# Changing an antibody Fv against an ArnR1-like protein

The target is an ArnR1-like winged helix-turn-helix domain-containing protein from Candidatus Verstraetearchaeota archaeon.

Target sequence: MPSEMKLTFMQKCIIKYLGQRIPKREEADKNPIPKGEVMEFTMKEMAKAKDTGIKGSAAGTARWPVMFESALKDLVKAGLVKEMKGFLSSKLTLTESGFQTYDQLIKEEQKQ

Starting Fv, numbered sequentially along each chain: VH: EVQLQQSGAELVKAGASVKLSCPASGLSPDVPGSHWVKQRPEQGLEWIGRISFETGVTKFDPKFQGKATITADTSSNTAYLQLSSLTSEDTAVYYCARSYFLFLMYWGQGTTLTVSS VL: DIQMTQSSSSFSVSLGDRVTITCKATEDIYILLAWYQQKPGSAPRLLISGAKFLQTGVPSRFSGSGSGKDYTLSITSLQTEDVATYYCQQSLSDPWTFGGGTKLEIK

Co-folded model of the target and the binder:
Amino acid sequence: MPSEMKLTFMQKCIIKYLGQRIPKREEADKNPIPKGEVMEFTMKEMAKAKDTGIKGSAAGTARWPVMFESALKDLVKAGLVKEMKGFLSSKLTLTESGFQTYDQLIKEEQKQ
Amino acid sequence: EVQLQQSGAELVKAGASVKLSCPASGLSPDVPGSHWVKQRPEQGLEWIGRISFETGVTKFDPKFQGKATITADTSSNTAYLQLSSLTSEDTAVYYCARSYFLFLMYWGQGTTLTVSS
Amino acid sequence: DIQMTQSSSSFSVSLGDRVTITCKATEDIYILLAWYQQKPGSAPRLLISGAKFLQTGVPSRFSGSGSGKDYTLSITSLQTEDVATYYCQQSLSDPWTFGGGTKLEIK
């Protein structure tokens, strides 16, 4: 409950997408997901939910990647997501705590 | 400074194939999505498709399936468009563009392709 | 596929005019819409992203608005350098699709 209440909508999207894309948790570090893929999915979901992070400006869409990086940095610092070196760019996976958070998010969505 | 320096104009016979190139400079290969856009003389823009440098995954407008092939070479930061079985309908300017996030932010100067009979 | 329609293919305009160009999608595209400017002989240039966010270096006389299926590009005081063709484009789903374009011509 408390950790869920502190996650932003964007952060919930990140965790949910990673949990969906990583079918074998014991191999989470072997099959990380390209960061760009997670970013694109997350921003489309935010647009559909009409939660753009607001504070819009002339540079508004240029801030979307910055908002994503900030949200991701907090998830990494919280020990929920791991950022790994990839072929061209970093890749993302869930930690053990990240998968636990994913399970909580899915369970709570099913009860709603 | 970001530059997409497309290859020069091509004059090619009907039935042949052509491969157009789009090397980029000043831009990291991890910028998602390299796109190709067609513009026939006095006509609008048509999205052909894209490739992810990161994954190699391509997406196409269905009307270019079988006509167009998009590839990328990450070491040279270059995207390619190959067009096969050329006809007069393929005579156009072809633009490459790099998306930043979900928008085509950086554009090449265009390559004019003329298909002769 | 999402189709994008710009109802006017061209406008005859005068310097200083307020010009409004419209673009309609066949489905809600959730402001995932861009406006491009193409001057004769040149590549397109991104003007507006996310329906309303001006790109760096775009004059403040340009503005974008809209939601759902209906979007507009406005120029409040037309200048000679604004003579161009303007395209909208959606990036919600593949294939990405452009509107047919709206060409501005000076009277």
């Amino acid at each position: 409950m408390p950790s869920e209440m502190k996650l932003t909508f964007m952060q919930k999207c990140i965790i949910k997408y990673l949990g969906q894309r990583i079918p074998k948790r014991e191999e989470a570090d072997k099959n990380p997901i390209p960061k760009g893929e997670v970013m694109e999915f997350t921003m489309k979901e935010m647009a559909k939910a009409k939660d753009t992070g607001i504070k819009g400006s002339a540079a508004g869409t240029a801030r979307w990647p910055v908002m994503f990086e900030s949200a991701l940095k907090d998830l990494v610092k919280a020990g929920l997501v791991k950022e790994m070196k990839g072929f061209l760019s970093s890749k993302l996976t869930l930690t053990e705590s990240g998968f636990q958070t994913y399970d909580q998010l899915i369970k709570e969505e099913q009860k709603q | 400074e970001v530059q997409l320096q497309q290859s020069g104009a091509e004059l090619v016979k009907a039935g042949a194939s052509v491969k157009l190139s789009c090397p980029a400079s000043g831009l990291s290969p991890d910028v998602p999505g390299s796109h190709w856009v067609k513009q026939r003389p006095e006509q609008g823009l048509e999205w052909i498709g894209r490739i992810s440098f990161e994954t190699g995954v391509t997406k196409f407008d269905p009307k270019f399936q079988g006509k167009a092939t998009i590839t990328a070479d990450t070491s040279s930061n270059t995207a390619y468009l190959q067009l096969s079985s050329l006809t007069s309908e393929d005579t156009a300017v072809y633009y490459c563009a790099r998306s930043y996030f979900l928008f085509l932010m950086y554009w090449g100067q265009g390559t004019t392709l003329t298909v002769s009979s | 596929d999402i189709q994008m329609t710009q109802s006017s293919s061209s406008f005859s305009v005068s310097l200083g005019d307020r010009v409004t160009i419209t673009c309609k999608a066949t489905e809600d595209i959730y402001i995932l819409l861009a406006w491009y400017q193409q001057k004769p002989g040149s590549a397109p240039r991104l003007l507006i992203s996310g329906a309303k966010f001006l790109q760096t270096g775009v004059p403040s006389r340009f503005s974008g608005s809209g939601s759902g299926k209906d979007y507009t590009l406005s120029i409040t005081s037309l200048q000679t350098e604004d003579v161009a063709t303007y395209y909208c484009q959606q990036s919600l789903s593949d294939p990405w699709t452009f509107g047919g374009g709206t060409k501005l011509e000076i009277k």

All structures and outcomes here come from computer predictions of the binding interface, not from measurements.

## Step 1: heavy-chain E54L and light-chain Y30L/G50S

Heavy-chain E54L with light-chain Y30L/G50S scores far below the starting design, which remains the incumbent. Beforehand, heavy-chain E54 in CDR-H2 hydrogen-bonds to target S89, and light-chain Y30 in CDR-L1 rests against target A47 and K48. Removing that polar group and aromatic ring may hurt, as may enlarging light-chain G50 beside target T61, but the variant cannot be placed reliably enough to tell.

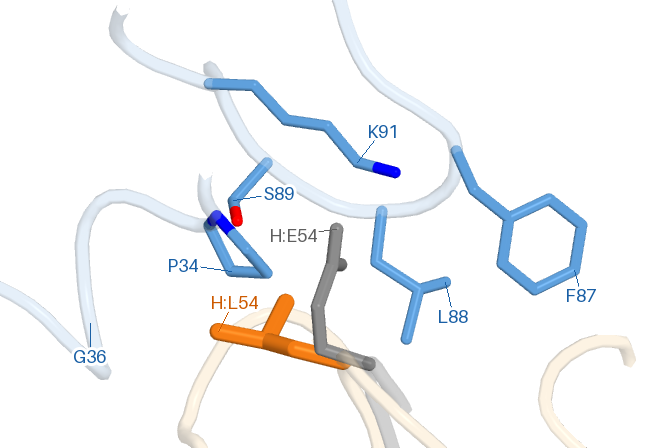
Heavy-chain E54L overlaid on the earlier pose near target P34 and S89, with the old side chain gray, the new one orange and target residues blue. Throughout, dashed lines are the polar contacts of just the one model drawn; the text counts only contacts that most of the models share.

## Step 2: heavy-chain T55D and light-chain I31F

Combining heavy-chain T55D with light-chain I31F makes predicted binding much weaker. Heavy-chain T55 only grazes target P34, and light-chain I31 has no consistent partner. The added charge or bulk may fit badly, but the variant's binding position is uncertain and the contacts offer no explanation.

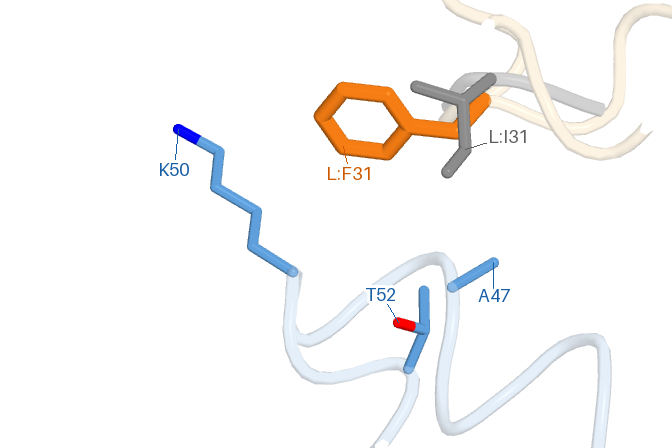
Light-chain I31F with target A47, K50 and T52.

## Step 3: light-chain S49L

Light-chain S49L leaves predicted affinity about level, and the incumbent stays. This framework serine hydrogen-bonds to target T61, whereas leucine has no hydroxyl and makes no lasting contact. The bond appears dispensable in this design.

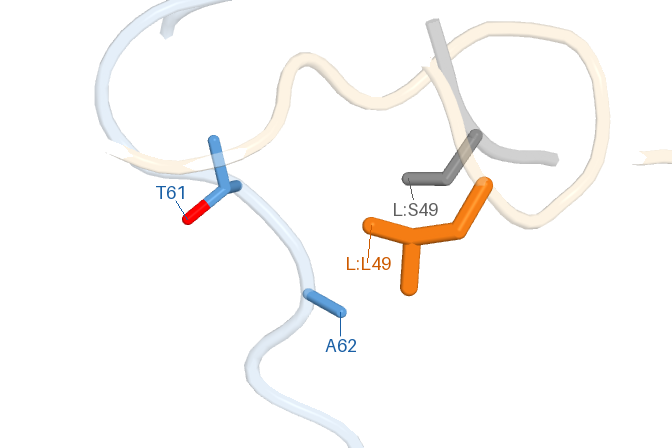
Light-chain S49L beside target T61 and A62.

## Step 4: light-chain L92W

With light-chain L92W, predicted affinity rises, and the variant becomes the incumbent. This CDR-L3 position keeps its backbone hydrogen bond to target K44, and the tryptophan now lies against K44 and K48 on a target helix. Lysines carry long hydrocarbon stems beneath their charged tips, and covering these with a broad ring plausibly explains the gain.

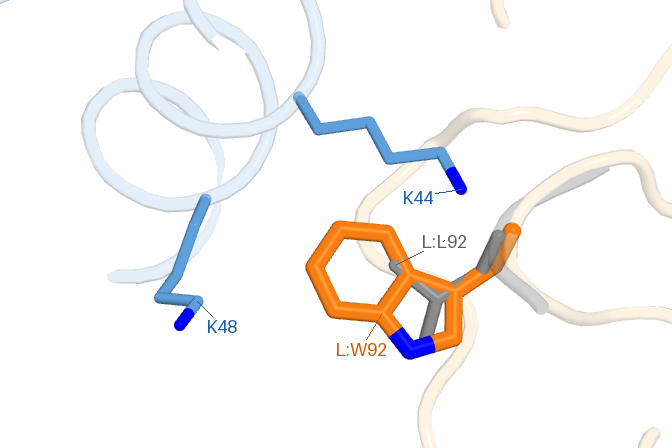
Light-chain L92W with target K44 and K48.

## Step 5: heavy-chain E54D

Heavy-chain E54D scores about the same as the incumbent and is not kept. Aspartate retains the charge but has less reach, so the hydrogen bond to target S89 gives way to faint contact with the loop at L88 and S89. That bond seems to contribute little.

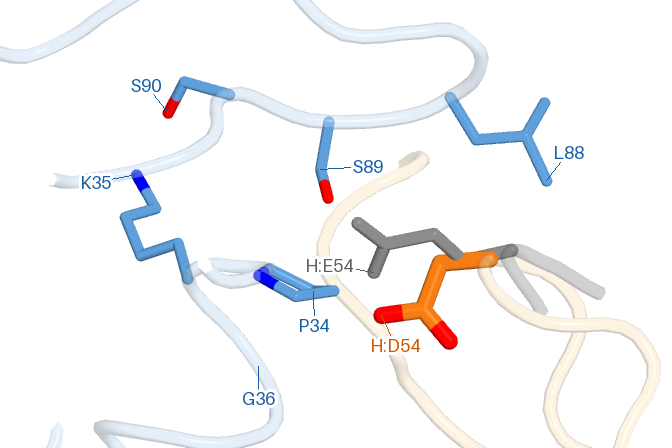
Heavy-chain E54D near target G36, L88 and S89.

## Step 6: heavy-chain Y100R and light-chain S91K

The predicted effect of heavy-chain Y100R with light-chain S91K is strongly negative. In the incumbent, heavy-chain Y100 in CDR-H3 sits against target P65, a favorable pairing of aromatic ring and proline, while light-chain S91 skims target K44. Losing the ring or putting lysine beside lysine could be responsible, though no dependable arrangement emerges for the variant.

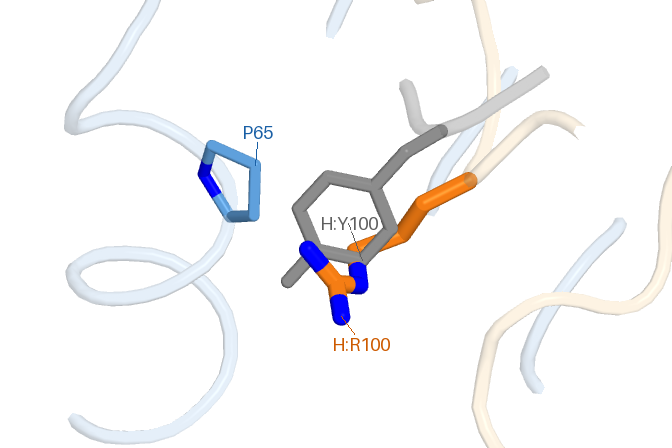
Heavy-chain Y100R superimposed on the earlier pose, beside target P65.

## Step 7: heavy-chain F53L/F101W

Heavy-chain F53L/F101W leaves predicted binding essentially unchanged, so the incumbent holds. Heavy-chain position 53 loses a marginal contact with target L88. In CDR-H3, F101 meets target M43, W64 and P65, while its replacement meets M39 and P65. The larger ring seems to trade partners without a net benefit.

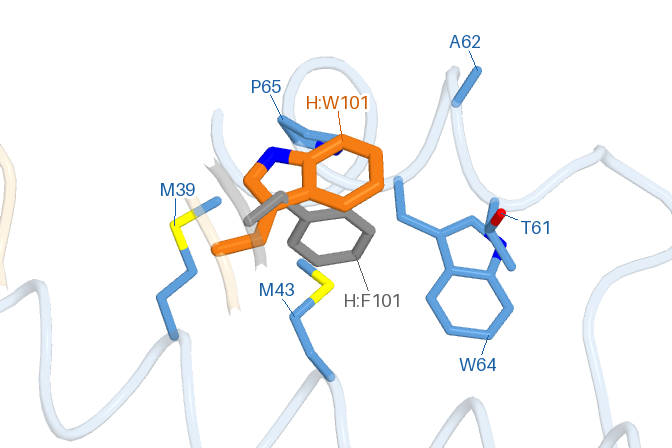
Heavy-chain F101W among target M39, M43, W64 and P65.

## Step 8: light-chain L32V

The light-chain L32V variant is a poorer predicted binder. Leucine reaches from CDR-L1 to target A47, but the shorter valine makes no stable contact, and heavy-chain F101 also loses its packing against target P65. Leucine's extra length probably helps seat the Fv against the helix.

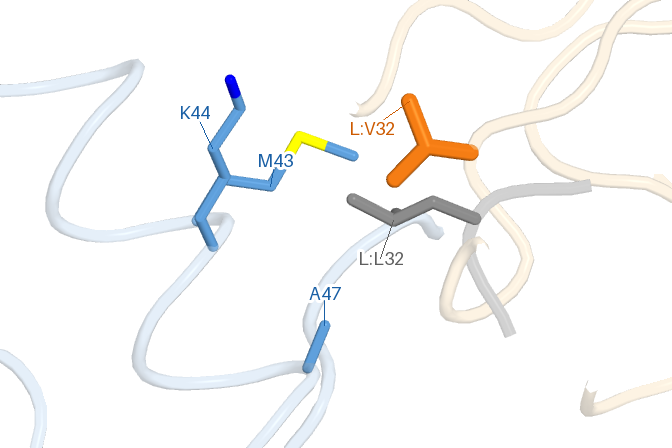
Light-chain L32V with target M43, K44 and A47.

## Step 9: heavy-chain D30K/E54D/F101A

Heavy-chain D30K/E54D/F101A scores far above the incumbent and replaces it. In CDR-H1, K30 brushes target L88, where the aspartate had no regular contact, and heavy-chain D54 again gives up the bond to target S89. Heavy-chain A101 keeps target P65 but releases M43 and W64, while neighboring Y100 gains packing against target A62.

A smaller residue may let CDR-H3 settle more comfortably. However, although E54D was neutral alone, neither of the other changes is isolated, so the credit belongs to the set.

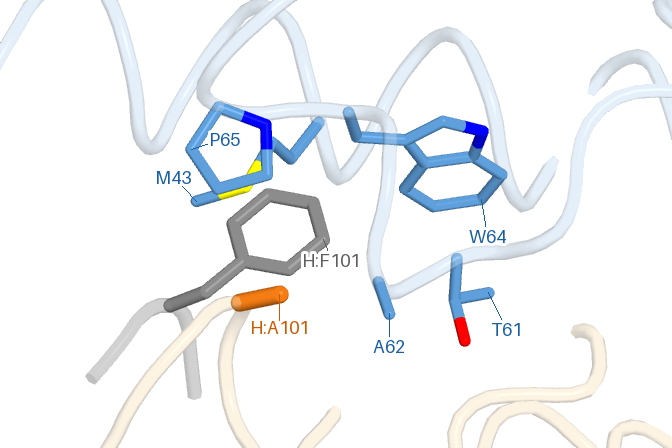
Heavy-chain F101A with target M43, A62, W64 and P65.

## Step 10: light-chain S91R

Predicted affinity falls sharply with light-chain S91R. Where serine only skims target K44, arginine forms a salt bridge with target E40. Other contacts appear too, but heavy-chain Y100 and A101 both lose target P65, and Y100 also loses target A62. The long side chain seems to disturb CDR-H3 at a cost the salt bridge cannot repay.

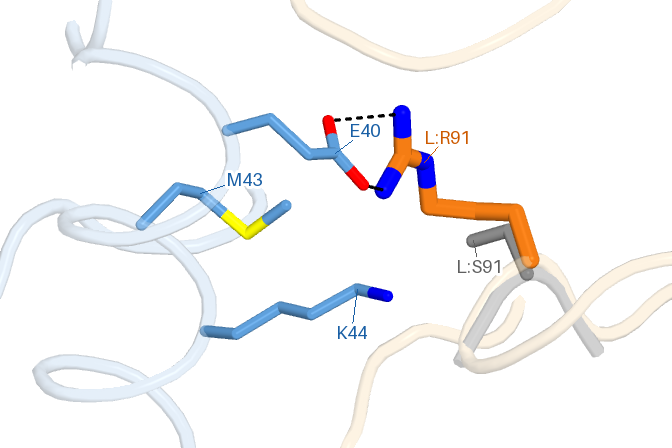
Light-chain S91R near target E40, M43 and K44.

## Step 11: light-chain G50F

Light-chain G50F gives a much poorer predicted binder. The CDR-L2 glycine hardly meets target T61, whereas phenylalanine presses against M43, T52, I54 and T61, and CDR-H3 gains contacts as well. Meanwhile light-chain I31, which in the incumbent lies against target A47, K50 and D51, loses that whole patch. The ring may act as a wedge that lifts CDR-L1 off the helix.

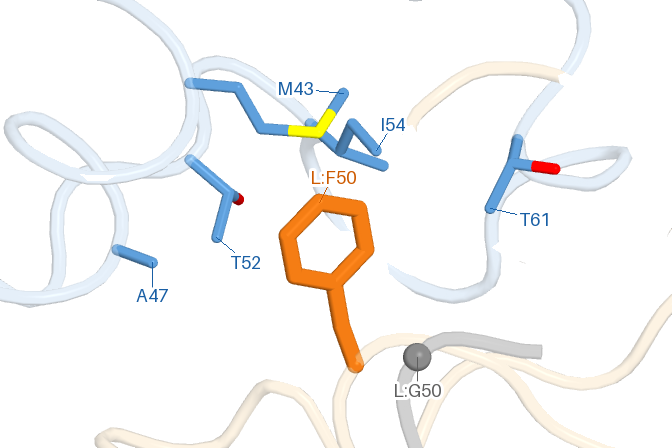
Light-chain G50F among target M43, T52, I54 and T61.

## Step 12: light-chain W92Y

The predicted effect of light-chain W92Y is roughly neutral, and tryptophan stays. Tyrosine preserves the backbone bond to target K44 and the packing against K48. Light-chain L32 takes over packing against target K44, and heavy-chain Y100 gains a hydrogen bond to the backbone of target A62. Either aromatic ring appears to suit this site.

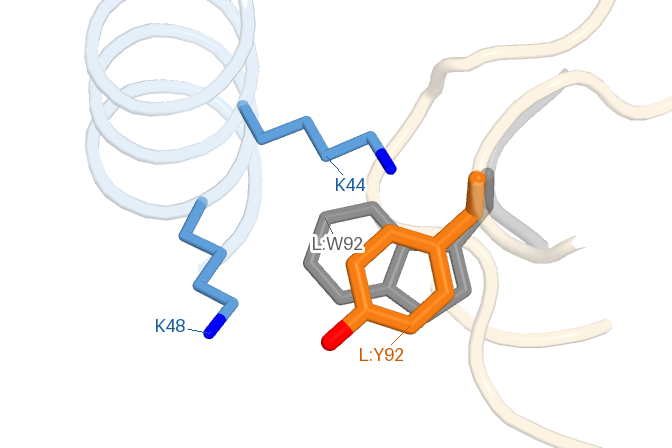
Light-chain W92Y beside target K44 and K48.

## Step 13: heavy-chain M105K and light-chain F53D

Heavy-chain M105K with light-chain F53D makes predicted binding stronger, giving a new incumbent. In CDR-L2, F53 lies against target K50, G60 and T61. Aspartate keeps the G60 contact and hydrogen-bonds to the backbone and side chain of T61, a natural match for a carboxylate. Heavy-chain Y100 also gains a bond to the backbone of target A62.

Heavy-chain position 105 has no persistent target contact before or after. The aspartate thus offers the more direct explanation, but an indirect contribution from the lysine remains possible.

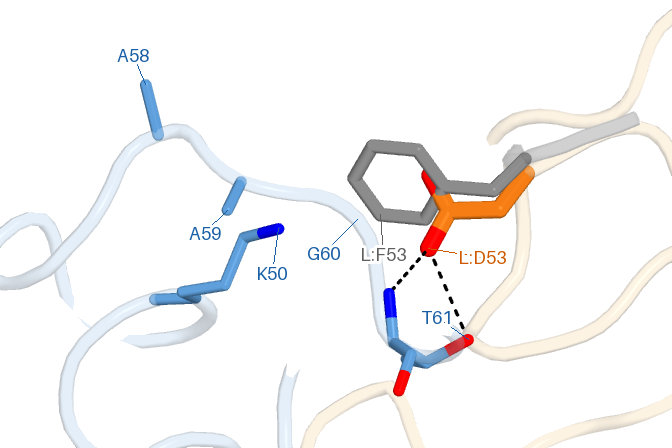
Light-chain F53D with target K50, G60 and T61.

## Step 14: heavy-chain D54E/A101F and light-chain D53F

Heavy-chain D54E/A101F with light-chain D53F, all returns to starting residues, scores far below the incumbent. Heavy-chain E54 bonds to the backbone of target K35 and G36, and heavy-chain F101 regains target M43 and W64. Against that, light-chain position 53 loses its bonds to target T61, heavy-chain L102 shifts from target M43 to K44, and light-chain K52 comes close to the like-charged target K50. Together these costs probably outweigh the added contacts.

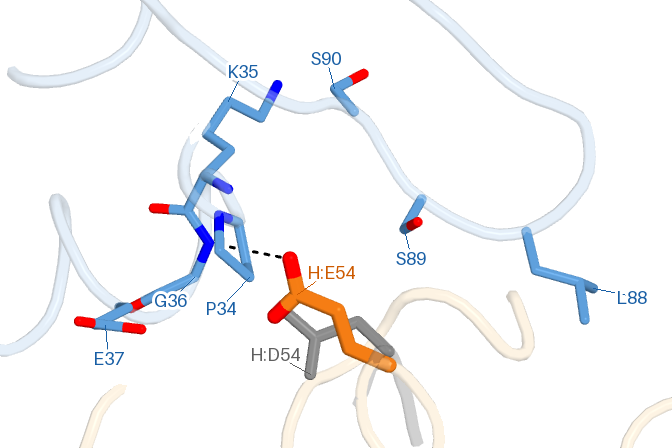
Heavy-chain D54E near target K35, G36 and S89.

## Step 15: light-chain Y30R

With light-chain Y30R, predicted affinity falls steeply. The tyrosine lies across target K48 and D51, while the arginine variant has no trustworthy placement. Although arginine might in principle pair with the aspartate, the result suggests that this patch prefers a flat ring to a flexible positive charge beside its lysine.

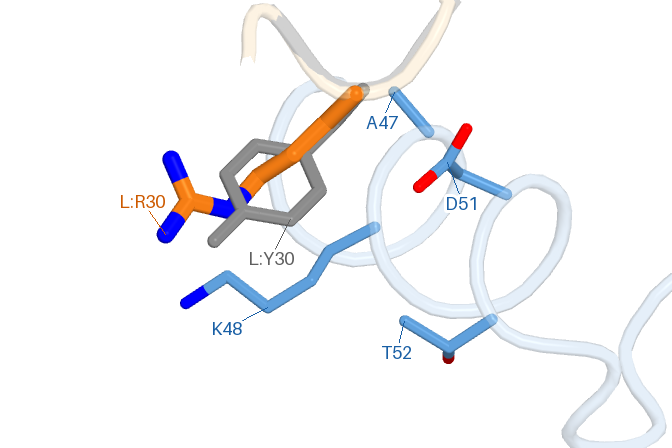
Light-chain Y30R overlaid on the earlier pose, with target A47, K48 and D51.

## Step 16: heavy-chain D54A/T55L/L102I

Heavy-chain D54A/T55L/L102I makes predicted binding far weaker, and the incumbent stands. Locally little moves: heavy-chain position 54 still grazes target L88 and S89, position 55 still meets target P34, and position 102 still meets target M43. Farther away, light-chain S49 and D53 lose their hydrogen bonds to target T61, although light-chain G50 gains a backbone bond to target G60. A shift in how the whole Fv sits may be the cause, with no single change clearly responsible.

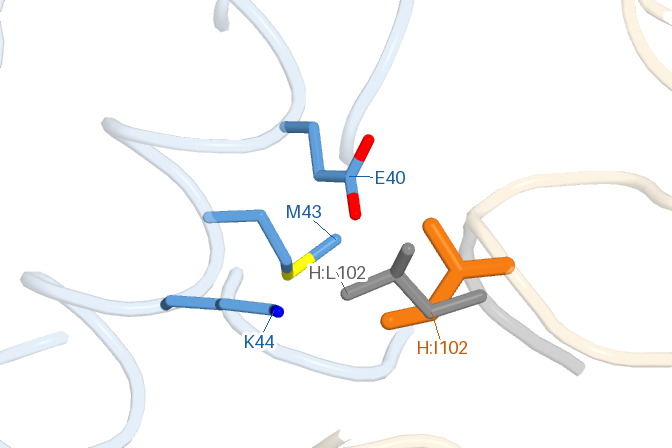
Heavy-chain L102I with target E40, M43 and K44.

## The final design

The best design is the incumbent from step 13, a far better predicted binder than the start, with a confidently modelled interface. It carries heavy-chain D30K/E54D/F101A/M105K and light-chain F53D/L92W.

Final sequence: VH: EVQLQQSGAELVKAGASVKLSCPASGLSPKVPGSHWVKQRPEQGLEWIGRISFDTGVTKFDPKFQGKATITADTSSNTAYLQLSSLTSEDTAVYYCARSYALFLKYWGQGTTLTVSS VL: DIQMTQSSSSFSVSLGDRVTITCKATEDIYILLAWYQQKPGSAPRLLISGAKDLQTGVPSRFSGSGSGKDYTLSITSLQTEDVATYYCQQSWSDPWTFGGGTKLEIK

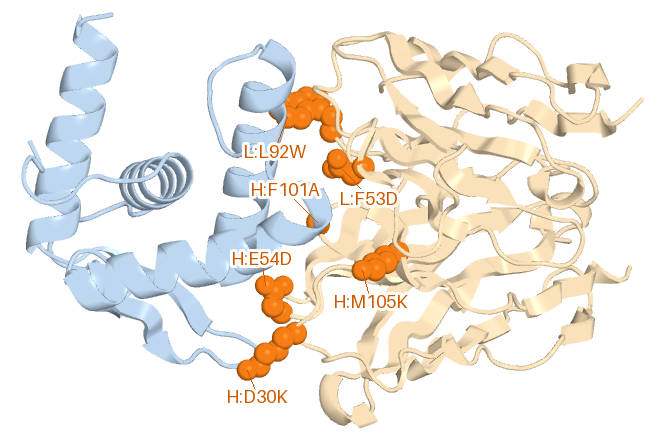
The whole final complex, with the target pale blue, the binder pale orange and side chains that differ from the start as orange spheres.

## What this target wants

Along the target's helical face from K44 to D51, the predictions favor aromatic and nonpolar light-chain side chains: tyrosine at 30, isoleucine at 31, leucine over valine at 32, and tryptophan or tyrosine at 92. At target G60 and T61, they favor a short hydrogen-bond acceptor, light-chain D53, though it was introduced only alongside heavy-chain K105.

In the heavy chain, the favored arrangement has aromatic Y100 against target A62 and P65, with a small alanine at 101, also introduced as part of a set. Nonpolar heavy-chain L102 and F103 cover target M43 and T61, while heavy-chain T55 and T74 meet the target loops at P34 and L88. Either acidic residue appears acceptable at heavy-chain 54.

The predictions argue against bulk at light-chain 50 and long, positively charged side chains at light-chain 30 or 91. They also warn against judging a change by the contacts it adds, since a new salt bridge or a well-packed ring can come with much weaker predicted binding when neighboring loops lose their hold.